The target is a MoaD family protein from a Nitrososphaerales archaeon.

Target sequence: MIKTQVRLLGDLREAMGKEKLEIELSSNLSLKELIEDKLLRYEKLEEHLIDPATKKIRTDIIILVNERSIESSIESEIVKDGDIITLAPVVAGG

Starting antibody Fv, each chain numbered sequentially: VH: EVQLVESGGGLVQPGGSLRLSCAASGFTFSKSAMSWVRQAPGKGLEWVSVIYSDGSTYYADSVKGRFTISRHNSKNTLYLQMNSLRAEDTAVYYCARMNFGFDVWGQGTTVTVSS VL: DIVMTQSPSFLSASVGDRVTITCRASQGVEAVYLAWYQQKPGKAPKLLIYAASILQSGVPSRFSGSGSGTEFTLTISSLQPEDFATYYCQQYDESYSITFGQGTKLEIK

A model of the two together, with the target as the first chain:
């Protein structure tokens, strides 16, 4: 059992009405799998995280794992027990 | 190449008006938040104003009611209308793109408010 | 407004020195919205670090940033001649209020 926390800032926090989600995983997932399998289940989060024109994650979102940038891609970043994942728009009010 | 070029600075008397322009190129201007930052001679950086891509605007208290930020997206141009100018408004005025931080800056335009 | 206070305001150092500049906020700031800038005389500021710790593209790896809450640091691990400049921290945690620290002038000893 892996427990991870997703922090939501800016318009993501406002859309969800909370600043963090507690996520439980049965195995280590990639960051992409965490987003697609666990986060996009929330309709309001999907509406604000996915660019409607491209159908992909917004390019103006910073994704941090334990307050650091990911090394390469969301496909290769593996989520570990106790990880804190931050999703933030590049500007606080935009 | 991403560029910002300010213009419109000059010498003006107290109480006067001046409009600054910032020409943007090399990026999608309409989707970027844009800001003005000034620096008085020998002093630090002071944020002046921001306009977000949704058109919302905010100002430093020192310029509220006197300065108006605006943008013309089809011309890729940011503006700062400065009214009721005071000696303390004397500074180099920079335009900057807000992305991850203020990642692109112009070279600045000088405004001098003096009798 | 969130007041950003840098220390020291002036620093004299030699090439090769390790330099640390501190930025303190009057209230908590999300690290994601904390940036550091370098400015040389007669030039526009240059973004060094965003999100408190992420190096802007093209910035040498001798620069690093850290911190959270109310205290943030910029470190230059081995000072080079081109690093003598004024350094500013900045917060934009609130969409309606953006503030810079007062600056730290780094001079050659």
């Amino acid at each position: 059992m892996i427990k991870t926390q997703v922090r939501l800032l800016g318009d993501l926090r406002e859309a969800m009405g909370k600043e963090k989600l507690e996520i439980e995983l049965s195995s280590n997932l990639s960051l992409k799998e965490l987003i697609e399998d666990k986060l996009l289940r929330y309709e309001k989060l999907e509406e604000h995280l996915i660019d409607p024109a491209t159908k992909k994650i917004r390019t103006d979102i910073i994704i941090l794992v334990n307050e650091r940038s990911i090394e390469s891609s969301i496909e290769s970043e593996i989520v570990k027990d106790g990880d804190i994942i931050t999703l933030a728009p590049v500007v606080a009010g935009g | 190449e991403v560029q910002l070029v300010e213009s419109g600075g000059g010498l003006v008397q107290p109480g006067g008006s001046l409009r600054l322009s910032c020409a943007a190129s090399g990026f999608t201007f309409s989707k970027s938040a844009m800001s003005w930052v000034r620096q008085a001679p020998g002093k630090g950086l002071e944020w002046v104003s921001v306009i977000y891509s949704d058109g919302s605007t905010y100002y430093a208290d020192s310029v509220k009611g006197r300065f108006t930020i605006s943008r013309h997206n089809s011309k890729n141009t940011l503006y700062l209308q400065m009214n009721s100018l005071r000696a303390e408004d004397t500074a180099v005025y920079y335009c900057a793109r807000m992305n991850f931080g203020f990642d692109v800056w112009g070279q600045g335009t000088t405004v001098t408010v003096s009798s | 407004d969130i007041v950003m206070t840098q220390s020291p305001s002036f620093l004299s150092a030699s090439v090769g020195d390790r330099v640390t500049i501190t930025c303190r906020a009057s209230q908590g700031v999300e690290a994601v919205y904390l940036a550091w800038y370098q400015q040389k005389p007669g030039k526009a500021p240059k973004l060094l670090i965003y999100a408190a710790s992420i190096l802007q593209s093209g910035v040498p790896s001798r620069f690093s940033g850290s911190g959270s809450g109310t205290e943030f640091t910029l470190t230059i691990s081995s000072l080079q001649p081109e690093d003598f400049a004024t350094y500013y921290c900045q917060q934009y945690d609130e969409s309606y209020s953006i503030t810079f620290g007062q600056g730290t002038k780094l001079e050659i000893k």

Every structure and binding effect here is computed rather than measured.

## Round 1

What does VH Asn99→Trp + VL Ala31→Phe + VL Ser95→Tyr do? In CDR-H3, Asn99 grazes target Val90 and Val91; in CDR-L1, Ala31 has no steady contact; in CDR-L3, Ser95 brushes target Ala92 and Gly93.

Predicted binding is greatly improved, making this the current lead. Trp99 packs against target Asp60 and Val90, Phe31 against Leu64 and Glu67, and Tyr95 against Gly93. The rings probably cover surface that small side chains leave exposed, though their separate contributions are unknown.

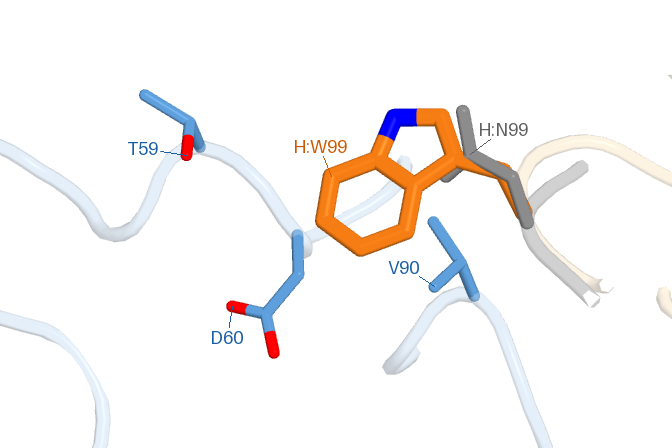
VH Asn99→Trp near target Thr59, Asp60 and Val90, with the old side chain gray, the new orange and the target blue. Only one of the repeated predictions is pictured each time, with dashes for its possible hydrogen bonds; the description keeps to bonds found in a majority of the models.

## Round 2

How does VH Tyr52→Asn + VL Ser53→Gln + VL Asp93→Asn fare? Tyr52, in CDR-H2, lies against target Val91, Gly93 and Gly94. Ser53, in CDR-L2, hydrogen-bonds to the target's Glu67 backbone, and Asp93 skims its Ala92.

Predicted affinity falls sharply. The pose shifts, and Asn52 only grazes target Val91 and Ala92. Gln53 and Asn93 preserve their predecessors' contacts, so losing a broad ring against the target's tail is the likeliest cause.

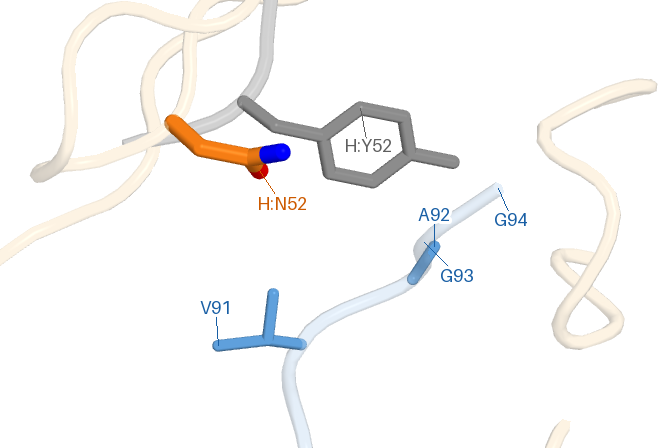
VH Tyr52→Asn beside target Val91 to Gly94.

## Round 3

What follows from VL Tyr33→Asn + VL Ile54→Val + VL Asp93→Glu? Tyr33 hydrogen-bonds to the target's Pro89 backbone and contacts its Val91 and Ala92. Ile54 rests on target Ser69, while Asp93 is peripheral.

The set is expected to hurt badly, and no reliable pose emerges. The other mutations are conservative, so suspicion falls on Asn33, probably too short to replace tyrosine's ring and hydroxyl.

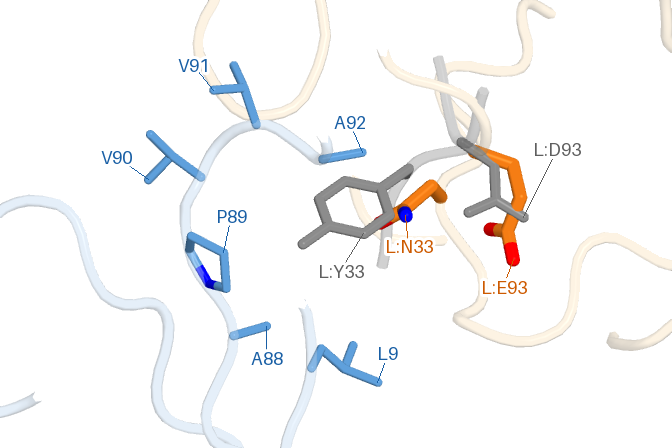
VL Tyr33→Asn + VL Asp93→Glu overlaid on the earlier pose, near target Leu9 and Ala88 to Ala92.

## Round 4

Where does VL Tyr50→Trp + VL Ile54→Val + VL Tyr92→Ile lead? Framework Tyr50 has no steady contact, Ile54 meets target Ser69, and Tyr92 brushes target Val90 and Ala92.

This variant is predicted to bind far more weakly. Yet Trp50 reaches target Ile62, Val54 keeps Ser69, and Ile92 gains Val91. VL Tyr33 loses target Ala92, but the contacts do not explain so large a drop.

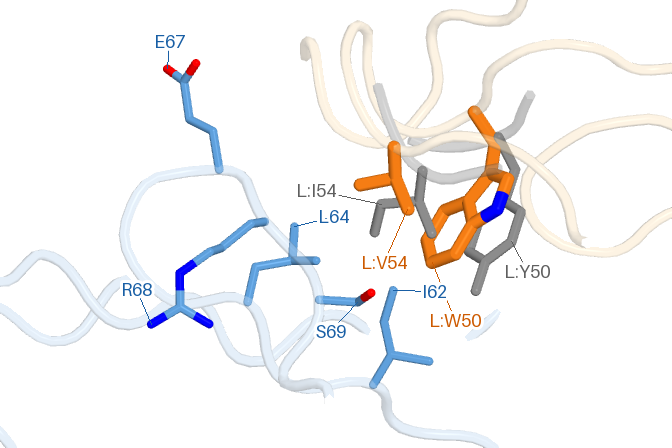
VL Ile54→Val + VL Tyr50→Trp near target Ile62, Leu64 and Glu67 to Ser69.

## Round 5

What happens when CDR-L3 receives VL Tyr92→Phe + VL Tyr96→Thr + VL Ser97→Pro? Tyr92 lightly touches target Val90 and Ala92; the others make no lasting contact.

The combination is predicted to stabilize the complex and becomes the current lead. In a shifted pose, Thr96 forms a backbone-to-backbone hydrogen bond with target Gly93, while Phe92 and Pro97 only skim the tail. VH Trp47 gains target Gly93 and VH Tyr52 bonds to the Ala92 backbone, although some VH packing is lost. A reshaped loop may seat the tail better.

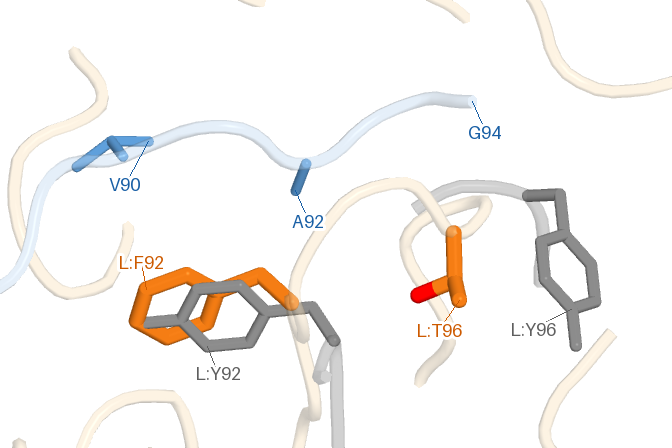
VL Tyr96→Thr + VL Tyr92→Phe near target Val90, Ala92 and Gly94.

## Round 6

What is the effect of VL Glu30→Thr + VL Phe31→Trp + VL Ile98→Val? Glu30 forms a salt bridge with target Arg7 and contacts Leu9. Phe31 covers target Leu64 and Glu67, and Ile98 meets Ala92.

Predicted binding is reduced. Trp31 keeps the same partners, but neutral Thr30 loses the salt bridge and shorter Val98 scarcely reaches target Ala92. Either loss could account for the decline.

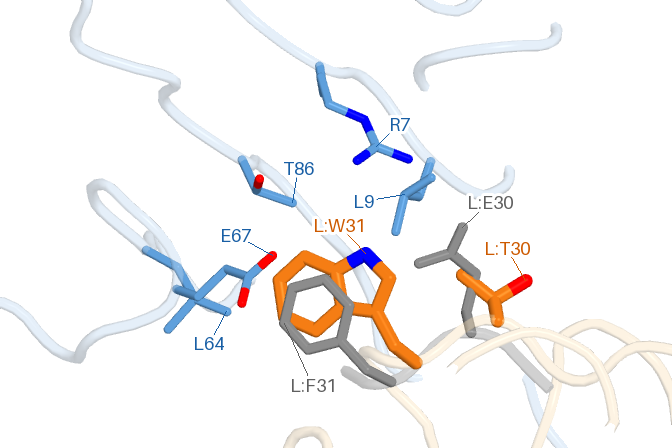
VL Phe31→Trp + VL Glu30→Thr near target Arg7, Leu9, Leu64 and Glu67.

## Round 7

How does the complex respond to VH Lys31→Arg + VL Phe31→Leu + VL Tyr95→Leu? Lys31, in CDR-H1, pairs with target Asp51, and Phe31 lies on target Leu64 and Glu67. Tyr95 now packs against target Glu14 and Val91, hydrogen-bonding to Glu14 and the backbones of Asp11 and Val91.

Predicted affinity drops steeply, and the pose moves. Arg31 retains the salt bridge, Leu31 keeps only target Glu67, and Leu95 has no steady partner. Leucine probably cannot bridge the target's helix and tail as tyrosine does.

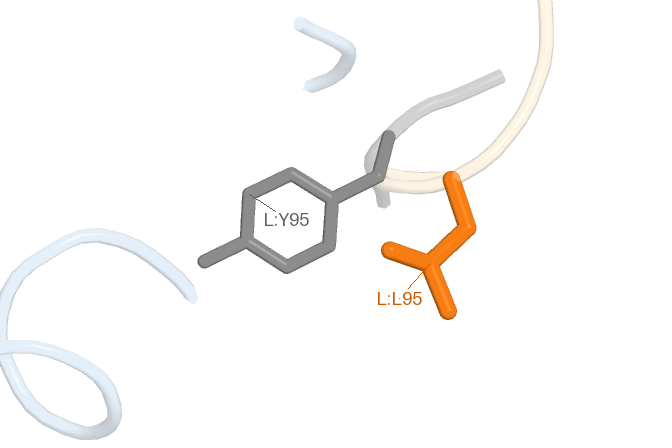
VL Tyr95→Leu, with the earlier binder overlaid on the new pose and no target residues drawn.

## Round 8

What comes of VH Trp99→Gln + VL Phe31→Ala + VL Thr96→Tyr? Trp99 sits on target Ile62, Phe31 on Leu64 and Glu67, and Thr96 bonds to Gly93 through its backbone.

These mutations are predicted to destabilize the complex severely, leaving no dependable pose. Removing both rings plausibly sacrifices hydrophobic packing, and restoring Tyr96 may disturb the loop holding the tail.

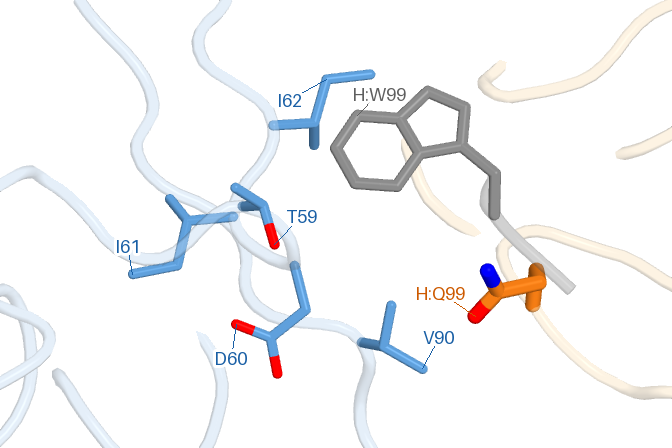
VH Trp99→Gln near target Thr59 to Ile62 and Val90.

## Round 9

What about VH Tyr52→Trp + VL Tyr33→Lys + VL Tyr95→Phe? Tyr52 contacts target Val90 and bonds to the Ala92 backbone. Tyr33 contacts target Leu9 and bonds to the Pro89 backbone, while Tyr95 links Asp11, Glu14 and Val91.

Predicted binding is much reduced, with no trustworthy placement. Every mutation removes a tyrosine hydroxyl, so lost hydrogen bonds are a plausible cause, but none can be singled out.

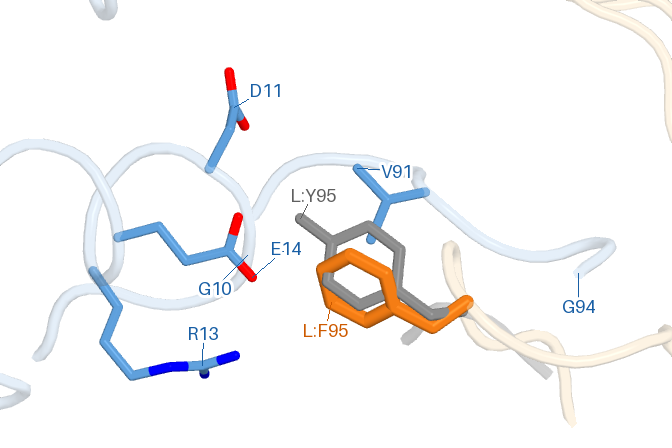
VL Tyr95→Phe overlaid on the earlier pose, near target Asp11, Glu14 and Val91.

## Round 10

How does VH Met98→Gln + VH Trp99→Gln + VL Tyr95→Ser turn out? Met98 packs against target Val90, Trp99 against Ile62, and Tyr95 spans the helix and tail.

The variant is predicted to bind much more weakly. Both glutamines merely graze the tail, Ser95 only brushes target Gly94, and VH Trp47 and VH Tyr58 lose target Gly93. Polar amides probably suit the exposed valine and isoleucine poorly, and serine lacks tyrosine's reach.

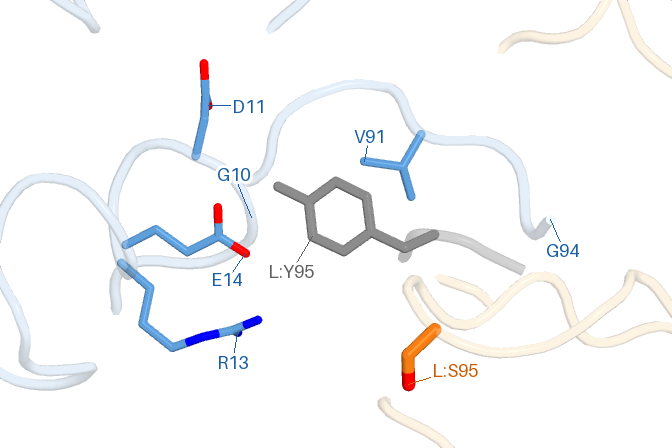
VL Tyr95→Ser near target Asp11, Glu14, Val91 and Gly94.

## Round 11

What results from VH Phe100→Trp + VL Tyr33→Lys + VL Asp93→Glu? Phe100 nestles among target Ile61, Ile62 and Ala88 to Val90. Tyr33 engages target Leu9 and Pro89, and Asp93 skims Ala92.

A large fall in affinity is predicted, and the pose is unresolved. Tryptophan may crowd its site, while Lys33 would bring charge to a largely nonpolar patch.

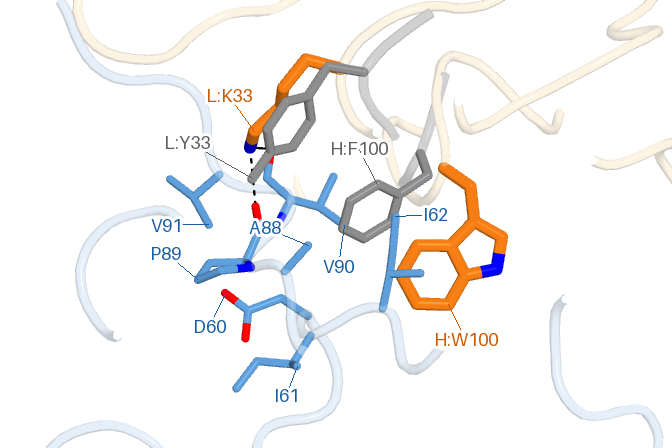
VH Phe100→Trp + VL Tyr33→Lys near target Ile61, Ile62 and Ala88 to Val91.

## Round 12

Does VH Lys31→Leu + VL Tyr33→Glu + VL Tyr95→Phe help or hurt? Lys31 pairs with target Asp51, Tyr33 bonds to the Pro89 backbone, and Tyr95 to Asp11, Glu14 and Val91.

It is expected to hurt greatly, and the binder cannot be placed reliably. The salt bridge and both hydroxyls are removed together. Polar and charged replacements for Tyr33 all accompany large losses, suggesting that its ring matters, though it never changes alone.

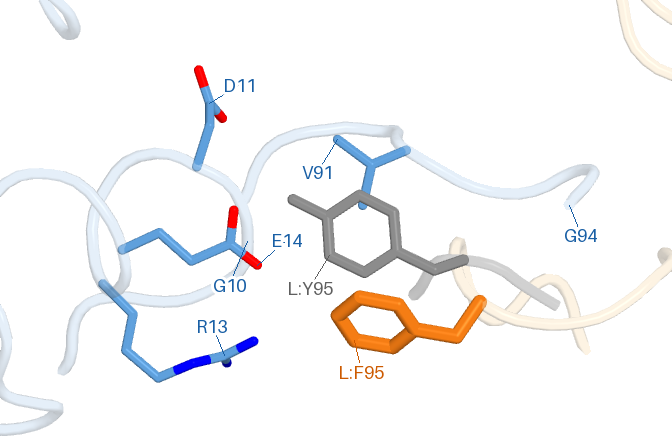
VL Tyr95→Phe superimposed on the earlier pose, beside target Asp11, Glu14 and Val91.

## Round 13

What does VL Ile54→His + VL Glu94→Gln + VL Pro97→Thr bring? Ile54 contacts target Arg68 and Ser69, and Pro97 brushes Gly93 and Gly94. Glu94 forms a salt bridge with target Arg13, bonds to the Gly10 backbone and touches Leu9 and Val91.

Predicted affinity falls a long way. His54 gains a hydrogen bond to the target's Glu67 backbone, but Gln94 only grazes Ala92, Thr97 loses contact, and VH's hold on the tail loosens. Losing the charge at 94 or proline's rigidity may be responsible.

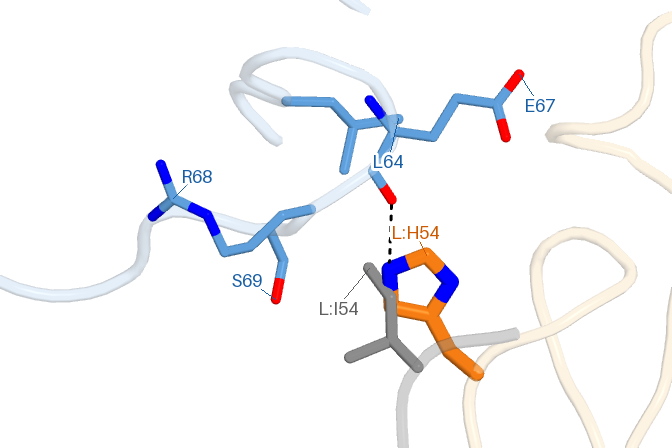
VL Ile54→His near target Leu64 and Glu67 to Ser69.

## Round 14

How does VH Met98→Leu + VH Phe100→His + VL Glu30→Asp compare? Met98 contacts target Val90, Phe100 lies among Ile61, Ile62 and Ala88 to Val90, and Glu30 engages Arg7 and Leu9.

Predicted binding is improved, giving a new current lead. Leu98 and Asp30 preserve their contacts. His100 keeps target Ile62 and hydrogen-bonds to Ser69 and Glu71; VH Trp99 also bonds to Glu71. VL Phe31 trades target Leu64 and Glu67 for Arg7. A compact polar ring may suit this border between greasy and polar surface, though its effect is not isolated.

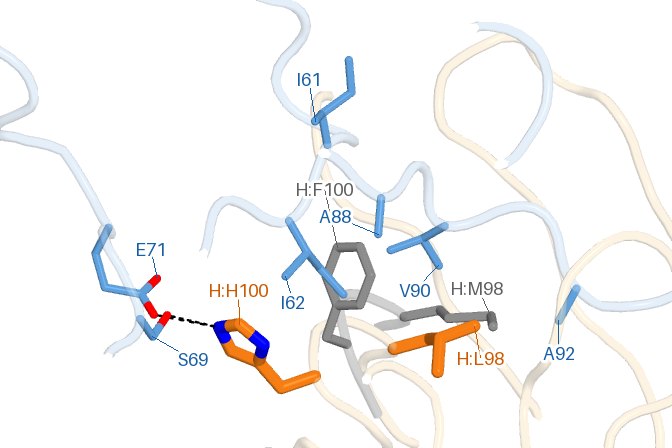
VH Phe100→His + VH Met98→Leu near target Ile62, Ser69, Glu71 and Val90.

## Round 15

What happens with VH Trp99→Asn + VL Tyr95→Ser + VL Ile98→Val? Trp99 covers target Thr59 to Ile62 and Val90 and bonds to Glu71. Tyr95 bridges the helix and tail, and Ile98 meets target Ala92.

The set is predicted to destabilize the complex strongly. All three smaller residues make only glancing contact. VH Lys31 regains its salt bridge with target Asp51, which apparently cannot offset the lost packing and hydrogen bonds.

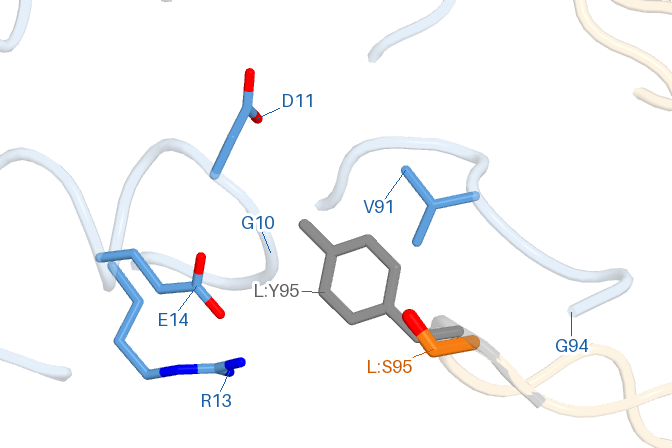
VL Tyr95→Ser beside target Gly10, Asp11, Glu14 and Val91.

## What this target wants

The best design, from round 14, combines the mutations of rounds 1, 5 and 14 and is predicted to bind far more tightly than the start.

Final sequence: VH: EVQLVESGGGLVQPGGSLRLSCAASGFTFSKSAMSWVRQAPGKGLEWVSVIYSDGSTYYADSVKGRFTISRHNSKNTLYLQMNSLRAEDTAVYYCARLWHGFDVWGQGTTVTVSS VL: DIVMTQSPSFLSASVGDRVTITCRASQGVDFVYLAWYQQKPGKAPKLLIYAASILQSGVPSRFSGSGSGTEFTLTISSLQPEDFATYYCQQFDEYTPITFGQGTKLEIK

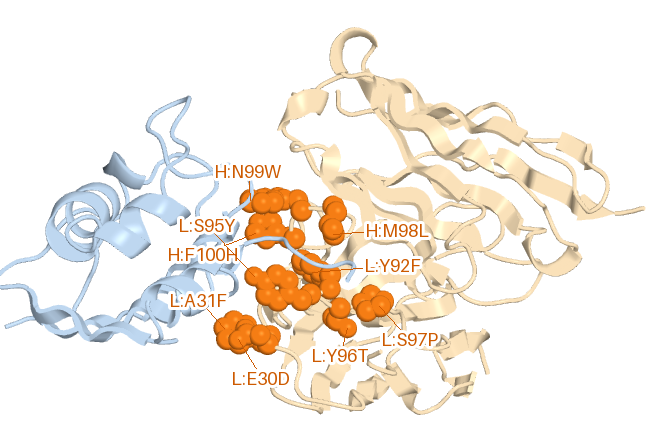
The final complex, target pale blue and binder pale orange, with side chains that differ from the start as orange spheres.

The predictions favor aromatic residues around the target's tail, Pro89 to Gly94. Tyrosines at VH 52, VL 33 and VL 95 combine packing with hydrogen bonds to the target's backbone, and VL Thr96 adds another to Gly93. Hydrophobic VH Leu98 and VL Ile98 meet target Val90 and Ala92.

Around target Ile62, they favor a large tryptophan at VH 99 and a compact histidine at VH 100, both reaching Glu71. Acids at VL 30 and VL 94 complement target Arg7 and Arg13, with VL Phe31 also lying against Arg7.

They argue against shrinking VH Trp99, replacing these tyrosines, neutralizing the acids or placing charge at VL 33. Because mutations always come in groups, these preferences are inferences, firmest where they recur: VH 99, VL 33 and VL 95.